The target is a ketosteroid isomerase from Acidobacteriota: MASNNVETLRAAHESWNRRDFAGVVRNSAESLVYTDNARSLSLNGPDKFREWTEAWAKAFSDGRITKPEYIDAGDIVIARFTAEGTNDGPFGSLPPTGGKMSLPFCEICHFDKQGRIVSGGCYYDQYTLLTQLGHIQPLAEAA

The starting design is a 64-residue minibinder: MSPKLRRQRDFFKEVVRKSKSPARSRAAERRGDALFDDADREGRELDLEDIIALDSIVRDAFRD

A model of the two together, with the target as the first chain:
């Protein structure tokens, strides 16, 4: 049971790397609430979550989830990975810059007894991302 | 206005103009214009607070 939850999350990440967005949400509950905690953005239901994952792929057409590590906590799975890619599409209201993302993510997903993802969220450093894309200057390096 | 700030402003305007609400689109442009004009007047680039504010303005423009 617990190992199945890790494989479910791994499969979703592998699906995203293939741009198989149906696969990304295949095991999400209809009641899913997913949070982008860097942006304080709540995504209700698999369709909104899918749109959010598609937006990342549009912003980084060569984007990849790399070096994934999974921590099995039973009905909770924690994933850590690095998101890599070149910013060649819009990121929200920000224009593409050609900047390169290399950004650690932590993702926490809660599973029901049927092995569906019922809630989840990701954590990443928005300041690091915006600096990597060149939209803001690093505070420590600004004179 | 610096080329970087101009690109950011022009792209922001393009995004909010896609709102199906003309009233919200106009409000978003006014709020965005004020933010970009302040940065330009001060001779500075946007900071994180500015970008968080722009994100909020865009979300308001597309609120159902």
């Amino acid at each position: 049971m617990a190992s199945n939850n890790v494989e479910t999350l791994r499969a979703a990440h592998e699906s995203w790397n293939r741009r198989d967005f149906a696969g990304v949400v295949r095991n999400s509950a209809e009641s899913l609430v997913y949070t982008d905690n860097a942006r304080s953005l709540s995504l209700n239901g698999p369709d909104k979550f899918r749109e959010w994952t598609e937006a990342w792929a549009k912003a980084f057409s060569d984007g990849r989830i790399t070096k994934p590590e999974y921590i099995d906590a039973g009905d909770i799975v924690i994933a850590r990975f690095t998101a890599e890619g070149t910013n060649d599409g819009p990121f929200g209201s920000l224009p593409p810059t050609g900047g390169k993302m290399s950004l650690p993510f932590c993702e926490i997903c809660h599973f029901d007894k049927q092995g569906r993802i019922v809630s989840g969220g990701c954590y990443y450093d928005q300041y690091t991302l915006l600096t990597q894309l060149g939209h803001i200057q690093p505070l420590a390096e600004a004179a | 206005m610096s080329p970087k700030l101009r690109r950011q402003r022009d792209f922001f305007k393009e995004v909010v103009r896609k709102s199906k609400s003309p009233a919200r689109s106009r409000a978003a442009e006014r709020r965005g214009d004020a933010l970009f004009d302040d940065a330009d007047r001060e001779g500075r680039e946007l900071d994180l607070e500015d970008i968080i504010a722009l994100d909020s303005i865009v979300r308001d423009a597309f609120r159902d």

The target site comprises a proline-rich loop from P90 to P96, a helix bearing Q126, Y127 and L130, the following loop from G134 to Q137, and a patch from R39 to L41. The binder initially meets it through helix 1 (K4, Q8, F11, V15), a loop (E45) and helix 3 (I51, D55, R59). All structures and effects described here are model-based predictions, untested by experiment.

The K4L+D55S mutant, modelled in complex with the target, is seemingly a far weaker binder than the start. Binder K4 originally hydrogen-bonds to the backbone of target G134 and rests against H135, while binder D55 forms a salt bridge with target R39. Both charges are removed, and the mutant cannot be placed reliably, so neither mutation can be blamed alone.

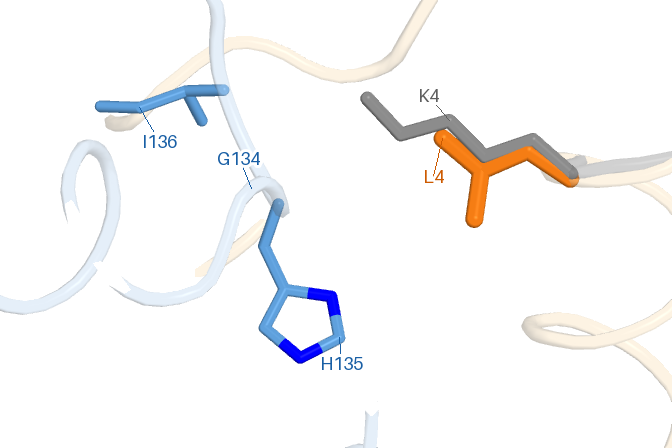
K4L is overlaid on the earlier pose near target G134, H135 and I136, with the old side chain gray, the new one orange and target residues blue. Dashes in these pictures mark polar contacts in a single prediction; a bond that most other predictions lack is treated as absent in the text.

Mutant Q8H+D47Q is predicted to be roughly affinity-preserving. Histidine, like glutamine, can donate or accept a hydrogen bond, and position 8 keeps its bond to target H135. Loop position 47 only grazes target I136 with either side chain. Binder I51 exchanges target H135 and I136 for L94, and the start remains the running best.

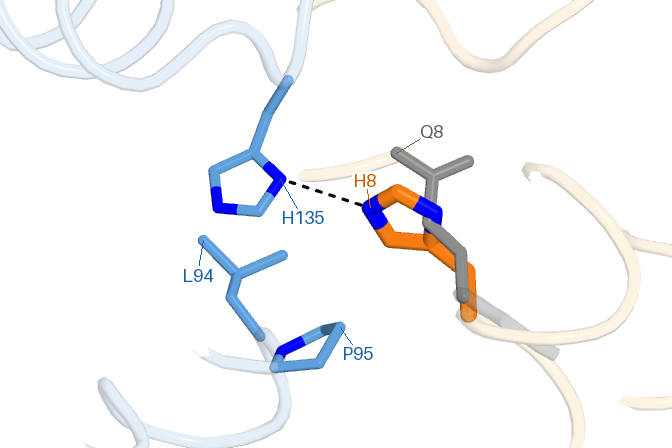
Q8H is shown with target L94, P95 and H135.

In the F11A+E45D mutant, predicted recognition of the target is far poorer than in the running best. Binder F11 lies across target P90, S93, L94 and P95, and binder E45 against target Q137. Both side chains are shortened, and no dependable complex emerges. Losing a ring suited to proline surfaces is a plausible cause, though it is not isolated here.

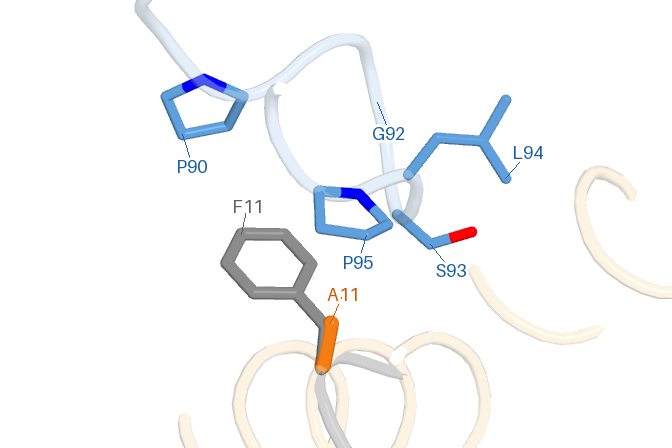
F11A is overlaid on the earlier pose beside target P90 and G92 to P95.

The Q8M+R59L mutant is computed to be a worse binder than the running best. Binder Q8 hydrogen-bonds to target H135, while binder R59 bonds to the backbone of target R39 and leans on L41. Methionine and leucine cannot reproduce those bonds, which may explain the decline, although the new geometry is uncertain.

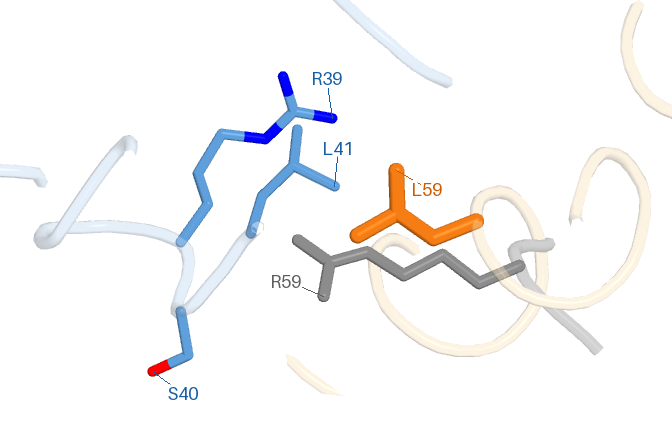
R59L is shown with target R39, S40 and L41.

The K4L+E45M mutant looks like an improvement in the model and becomes the running best. Binder M45 lies against target I136 as well as Q137, a reasonable setting for a flexible nonpolar chain. Binder L4 merely brushes target G134. The polar links from binder D55 and R59 to target R39 are lost, as is the contact of binder V15 with target S93. The methionine may outweigh these losses, but the credit belongs to the pair. Since K4L is tolerated here, D55S becomes the likelier culprit in the first mutant.

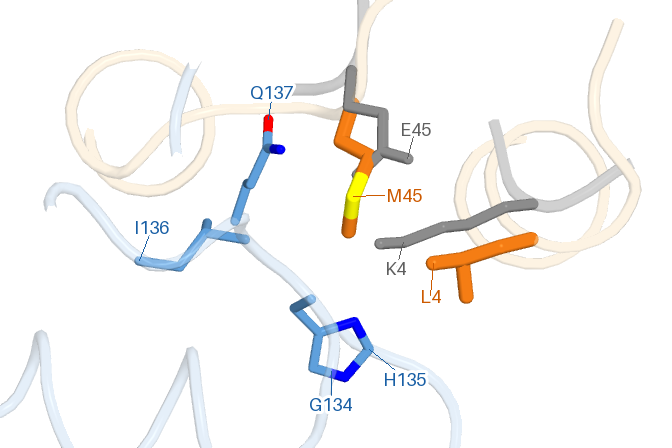
E45M and K4L are shown with target G134 to Q137.

The F11W mutant, modelled with the target, appears to bind more weakly than the running best. Tryptophan keeps target P90, L94 and P95, trades S93 for P96 and hydrogen-bonds to the L94 backbone. Elsewhere, binder V58 gains target S93 and binder I51 loses target I136. These contacts do not clearly explain the decline; the larger ring may seat the binder less well.

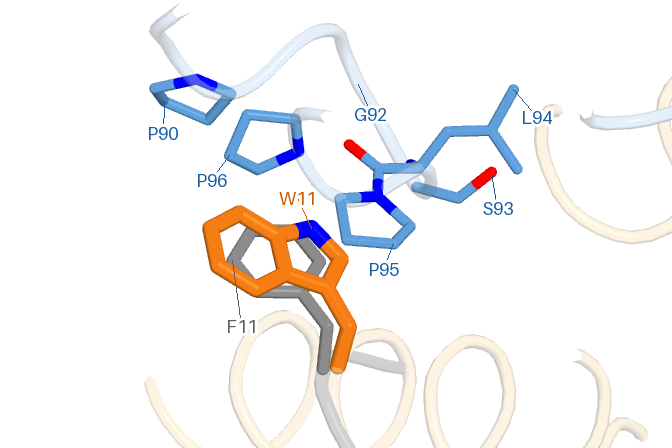
F11W is shown with target P90 and G92 to P96.

Mutant D47T is predicted to be affinity-enhancing and is carried forward. Threonine, like aspartate, only skims target I136, and binder I51 loses its packing against that residue, so the contacts offer no explanation. An effect on the binder loop is conceivable, but the equally uncharged D47Q brought no gain when paired with Q8H.

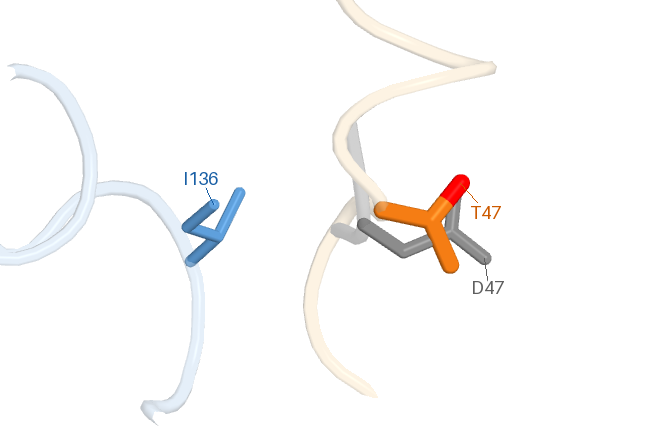
D47T is shown with target I136.

In the R7W+L46T mutant, computed recognition falls far below that of the running best. Binder R7 has only slight contact with target P95, as does binder L46 with target H135 and I136, yet the mutant has no trustworthy placement. Added bulk in helix 1 or lost nonpolar support in the loop could be responsible.

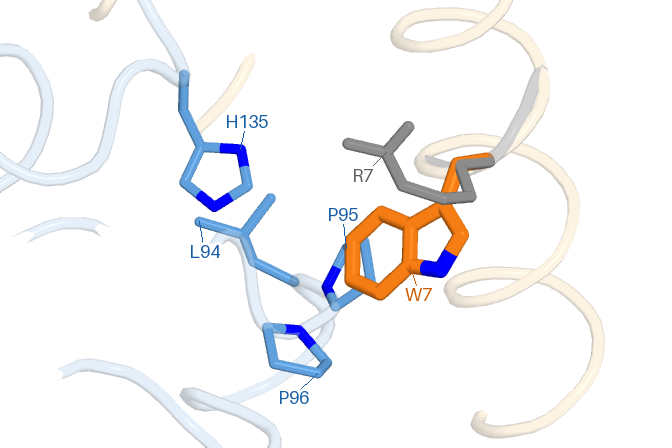
R7W is overlaid on the earlier pose near target L94, P95, P96 and H135.

The L4E+R59K mutant is expected to be a much worse binder than the running best. Position 4 loses its faint contact with target G134 and H135. Binder K59 only grazes target R39, S40 and L41, whereas R59 in the running best again makes its backbone hydrogen bond and packs against target L41. Positive charge alone may therefore be insufficient without arginine's reach, although L4E could also contribute.

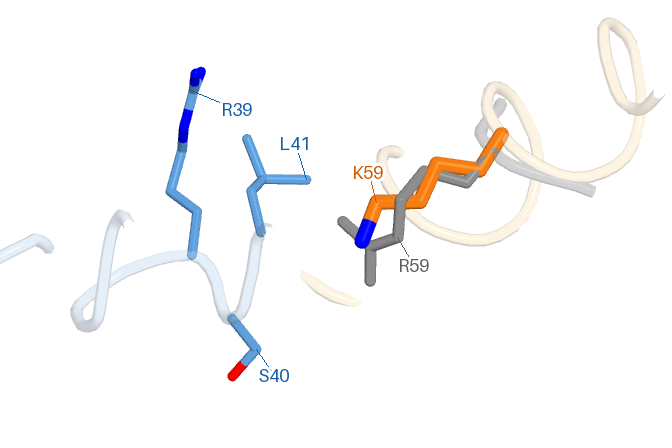
R59K is shown with target R39, S40 and L41.

The D55T+R59L mutant looks like a large step backward in the model, with no reliable binding arrangement. Binder D55 is at this stage only loosely in touch with target R39, S93 and Q126, while leucine removes the group through which binder R59 bonds to the target backbone. The result fits a need for arginine, again without isolating it.

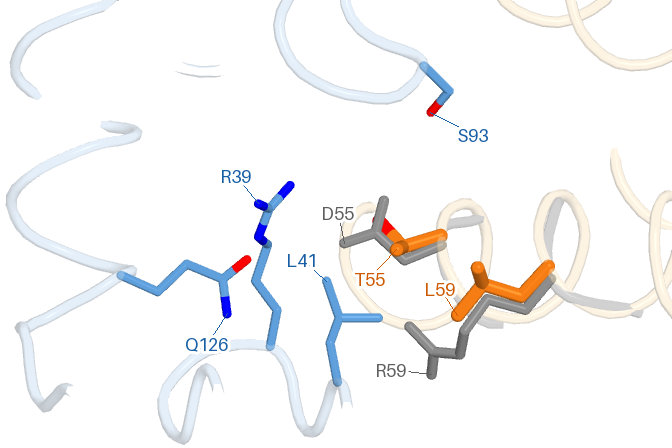
R59L and D55T are overlaid on the earlier pose near target R39, L41, S93 and Q126.

The L4S+L54R mutant, once modelled, is seemingly a far weaker binder than the running best. Binder L4 sits at the edge of target G134 and H135, and binder L54, in helix 3, just reaches target S93. The mutant's own contacts cannot be assigned. A charge at position 54 might disturb packing between the binder's helices.

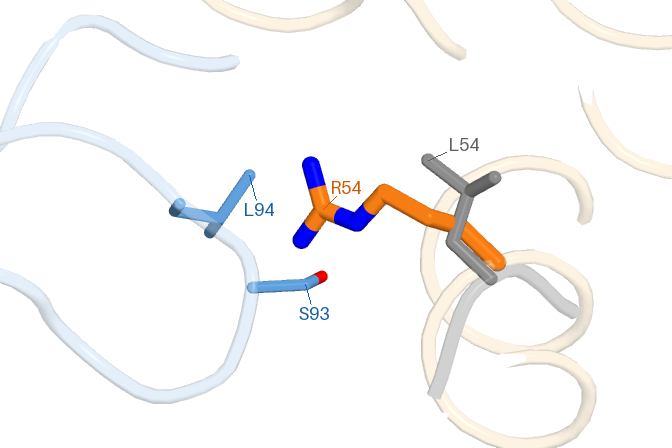
L54R is overlaid on the earlier pose beside target S93 and L94.

Mutant F11L+L54M is predicted to be strongly affinity-lowering. Both positions stay hydrophobic, yet no convincing complex forms. Leucine lacks the flat face that binder F11 presents to the target's proline-rich loop, which suggests that shape matters there. Position 54, though marginal against target S93, may share the blame.

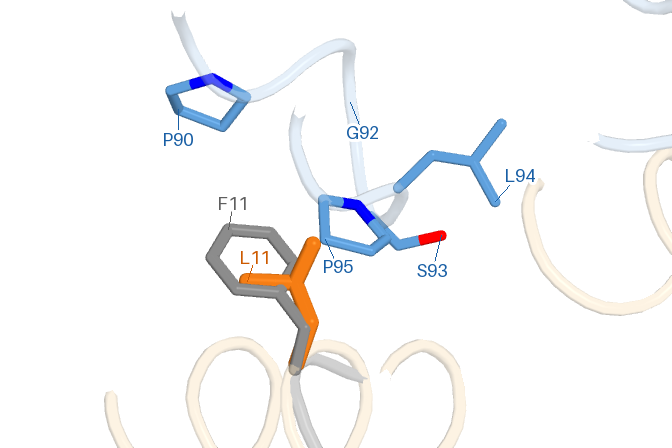
F11L is overlaid on the earlier pose beside target P90 and G92 to P95.

In the L35V+V58A mutant, predicted recognition improves over the running best, and both mutations are kept. Position 35, in helix 2, has no persistent target contact before or after, and position 58, in helix 3, continues to brush target S93. However, binder F12 and V15 now press against target S93, and binder I51 against target H135. The smaller side chains may let the helices settle more closely onto the site.

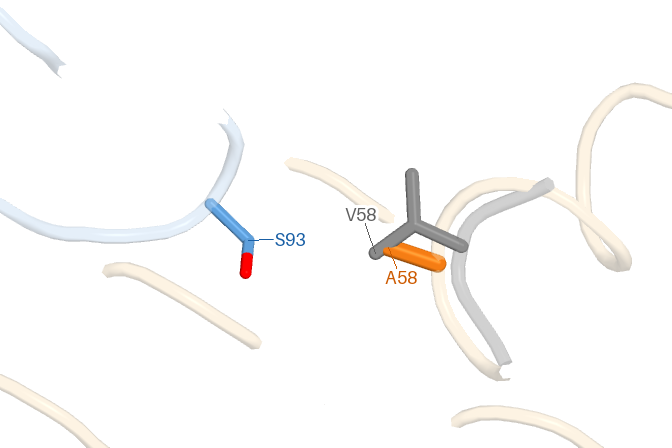
V58A is shown with target S93.

The F11H+D55Y mutant is computed to bind far worse than the running best, and its position on the target is unresolved. Histidine offers the target's proline-rich loop a smaller, more polar ring. Tyrosine cannot supply the salt bridge to target R39, which binder D55 has by now recovered. Either loss could be costly.

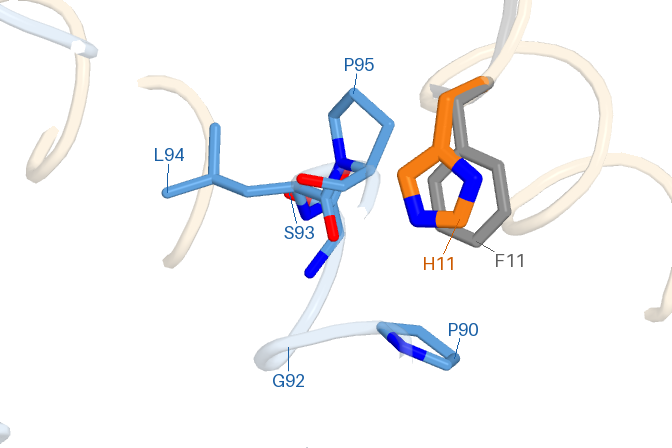
F11H is overlaid on the earlier pose beside target P90 and G92 to P95.

The R31K+I51V mutant looks like a step forward in the model and becomes the running best. Position 31, in helix 2, stays positive and makes no lasting target contact. Binder V51 retains target L130 but gives up H135 and I136, while binder Q8 gains a hydrogen bond to the backbone of target H135. Trimming the isoleucine may make room for that bond, though the two mutations are not separated.

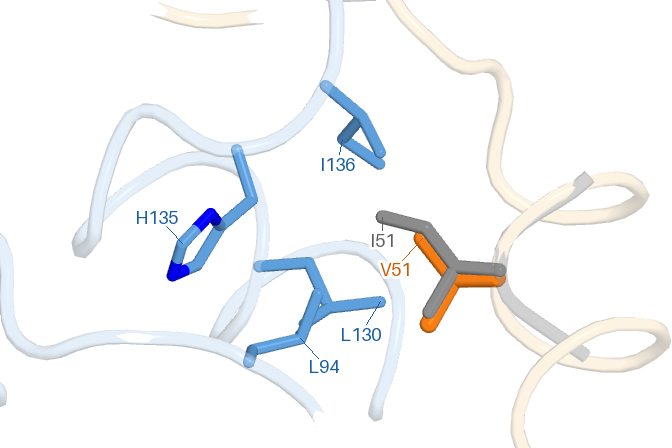
I51V is shown with target L94, L130, H135 and I136.

The L4F mutant, modelled in the complex, is seemingly no different as a binder. Leucine only grazes target G134, whereas phenylalanine lies against target T97, G134 and H135. The added contact brings no evident benefit, and the mutation is not kept.

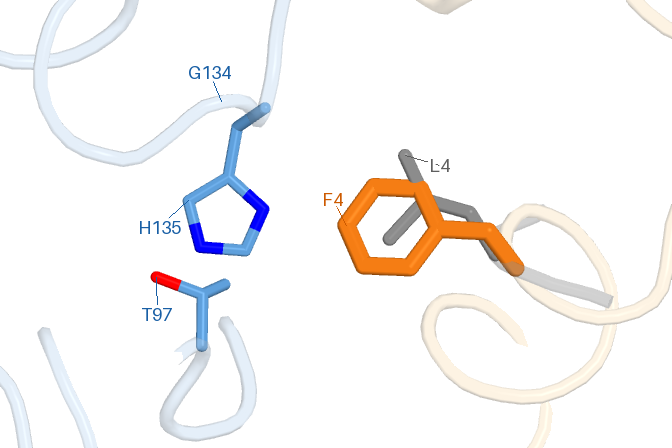
L4F is shown with target T97, G134 and H135.

The best design overall carries K4L+R31K+L35V+E45M+D47T+I51V+V58A, has a confidently modelled interface and is predicted to be far better than the start: MSPLLRRQRDFFKEVVRKSKSPARSRAAERKGDAVFDDADREGRMLTLEDVIALDSIARDAFRD

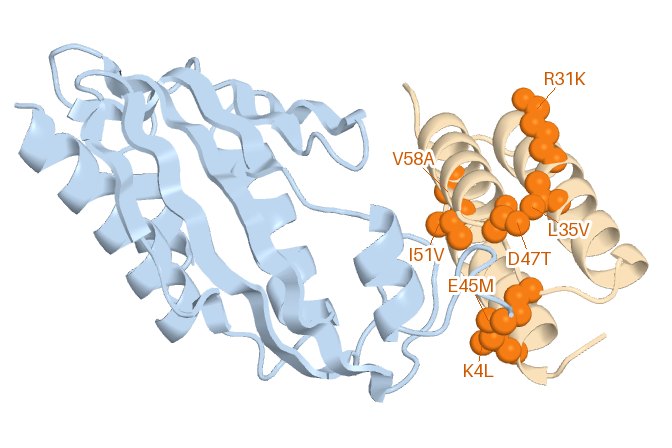
The final complex is shown with the target pale blue, the binder pale orange and side chains that differ from the start as orange spheres.

Against this target, the predictions favor a binder that covers the proline-rich loop with phenylalanine at position 11, supported by F12 and V15 on target S93 and by a hydrogen bond from binder R7 to the backbone of target P96. Position 8 suits a hydrogen-bonding partner for target H135, either glutamine or apparently histidine. Nonpolar side chains fill the neighboring surface, with binder M45 on target I136 and Q137, L48 on target Q126 and Y127, and V51 on target L130. Binder D55 pairs with the charge of target R39, while binder R59 bonds to its backbone and rests on target L41.

The predictions also favor threonine at binder position 47 and, within the pairs tried, smaller side chains at 35, 51 and 58. They argue against enlarging F11 to tryptophan and, on the less direct evidence of double mutants, against shrinking it or replacing L54, D55 or R59, as well as against R7W+L46T. Extra contact alone is a poor guide, since neither of the larger aromatic rings tested singly improves predicted binding.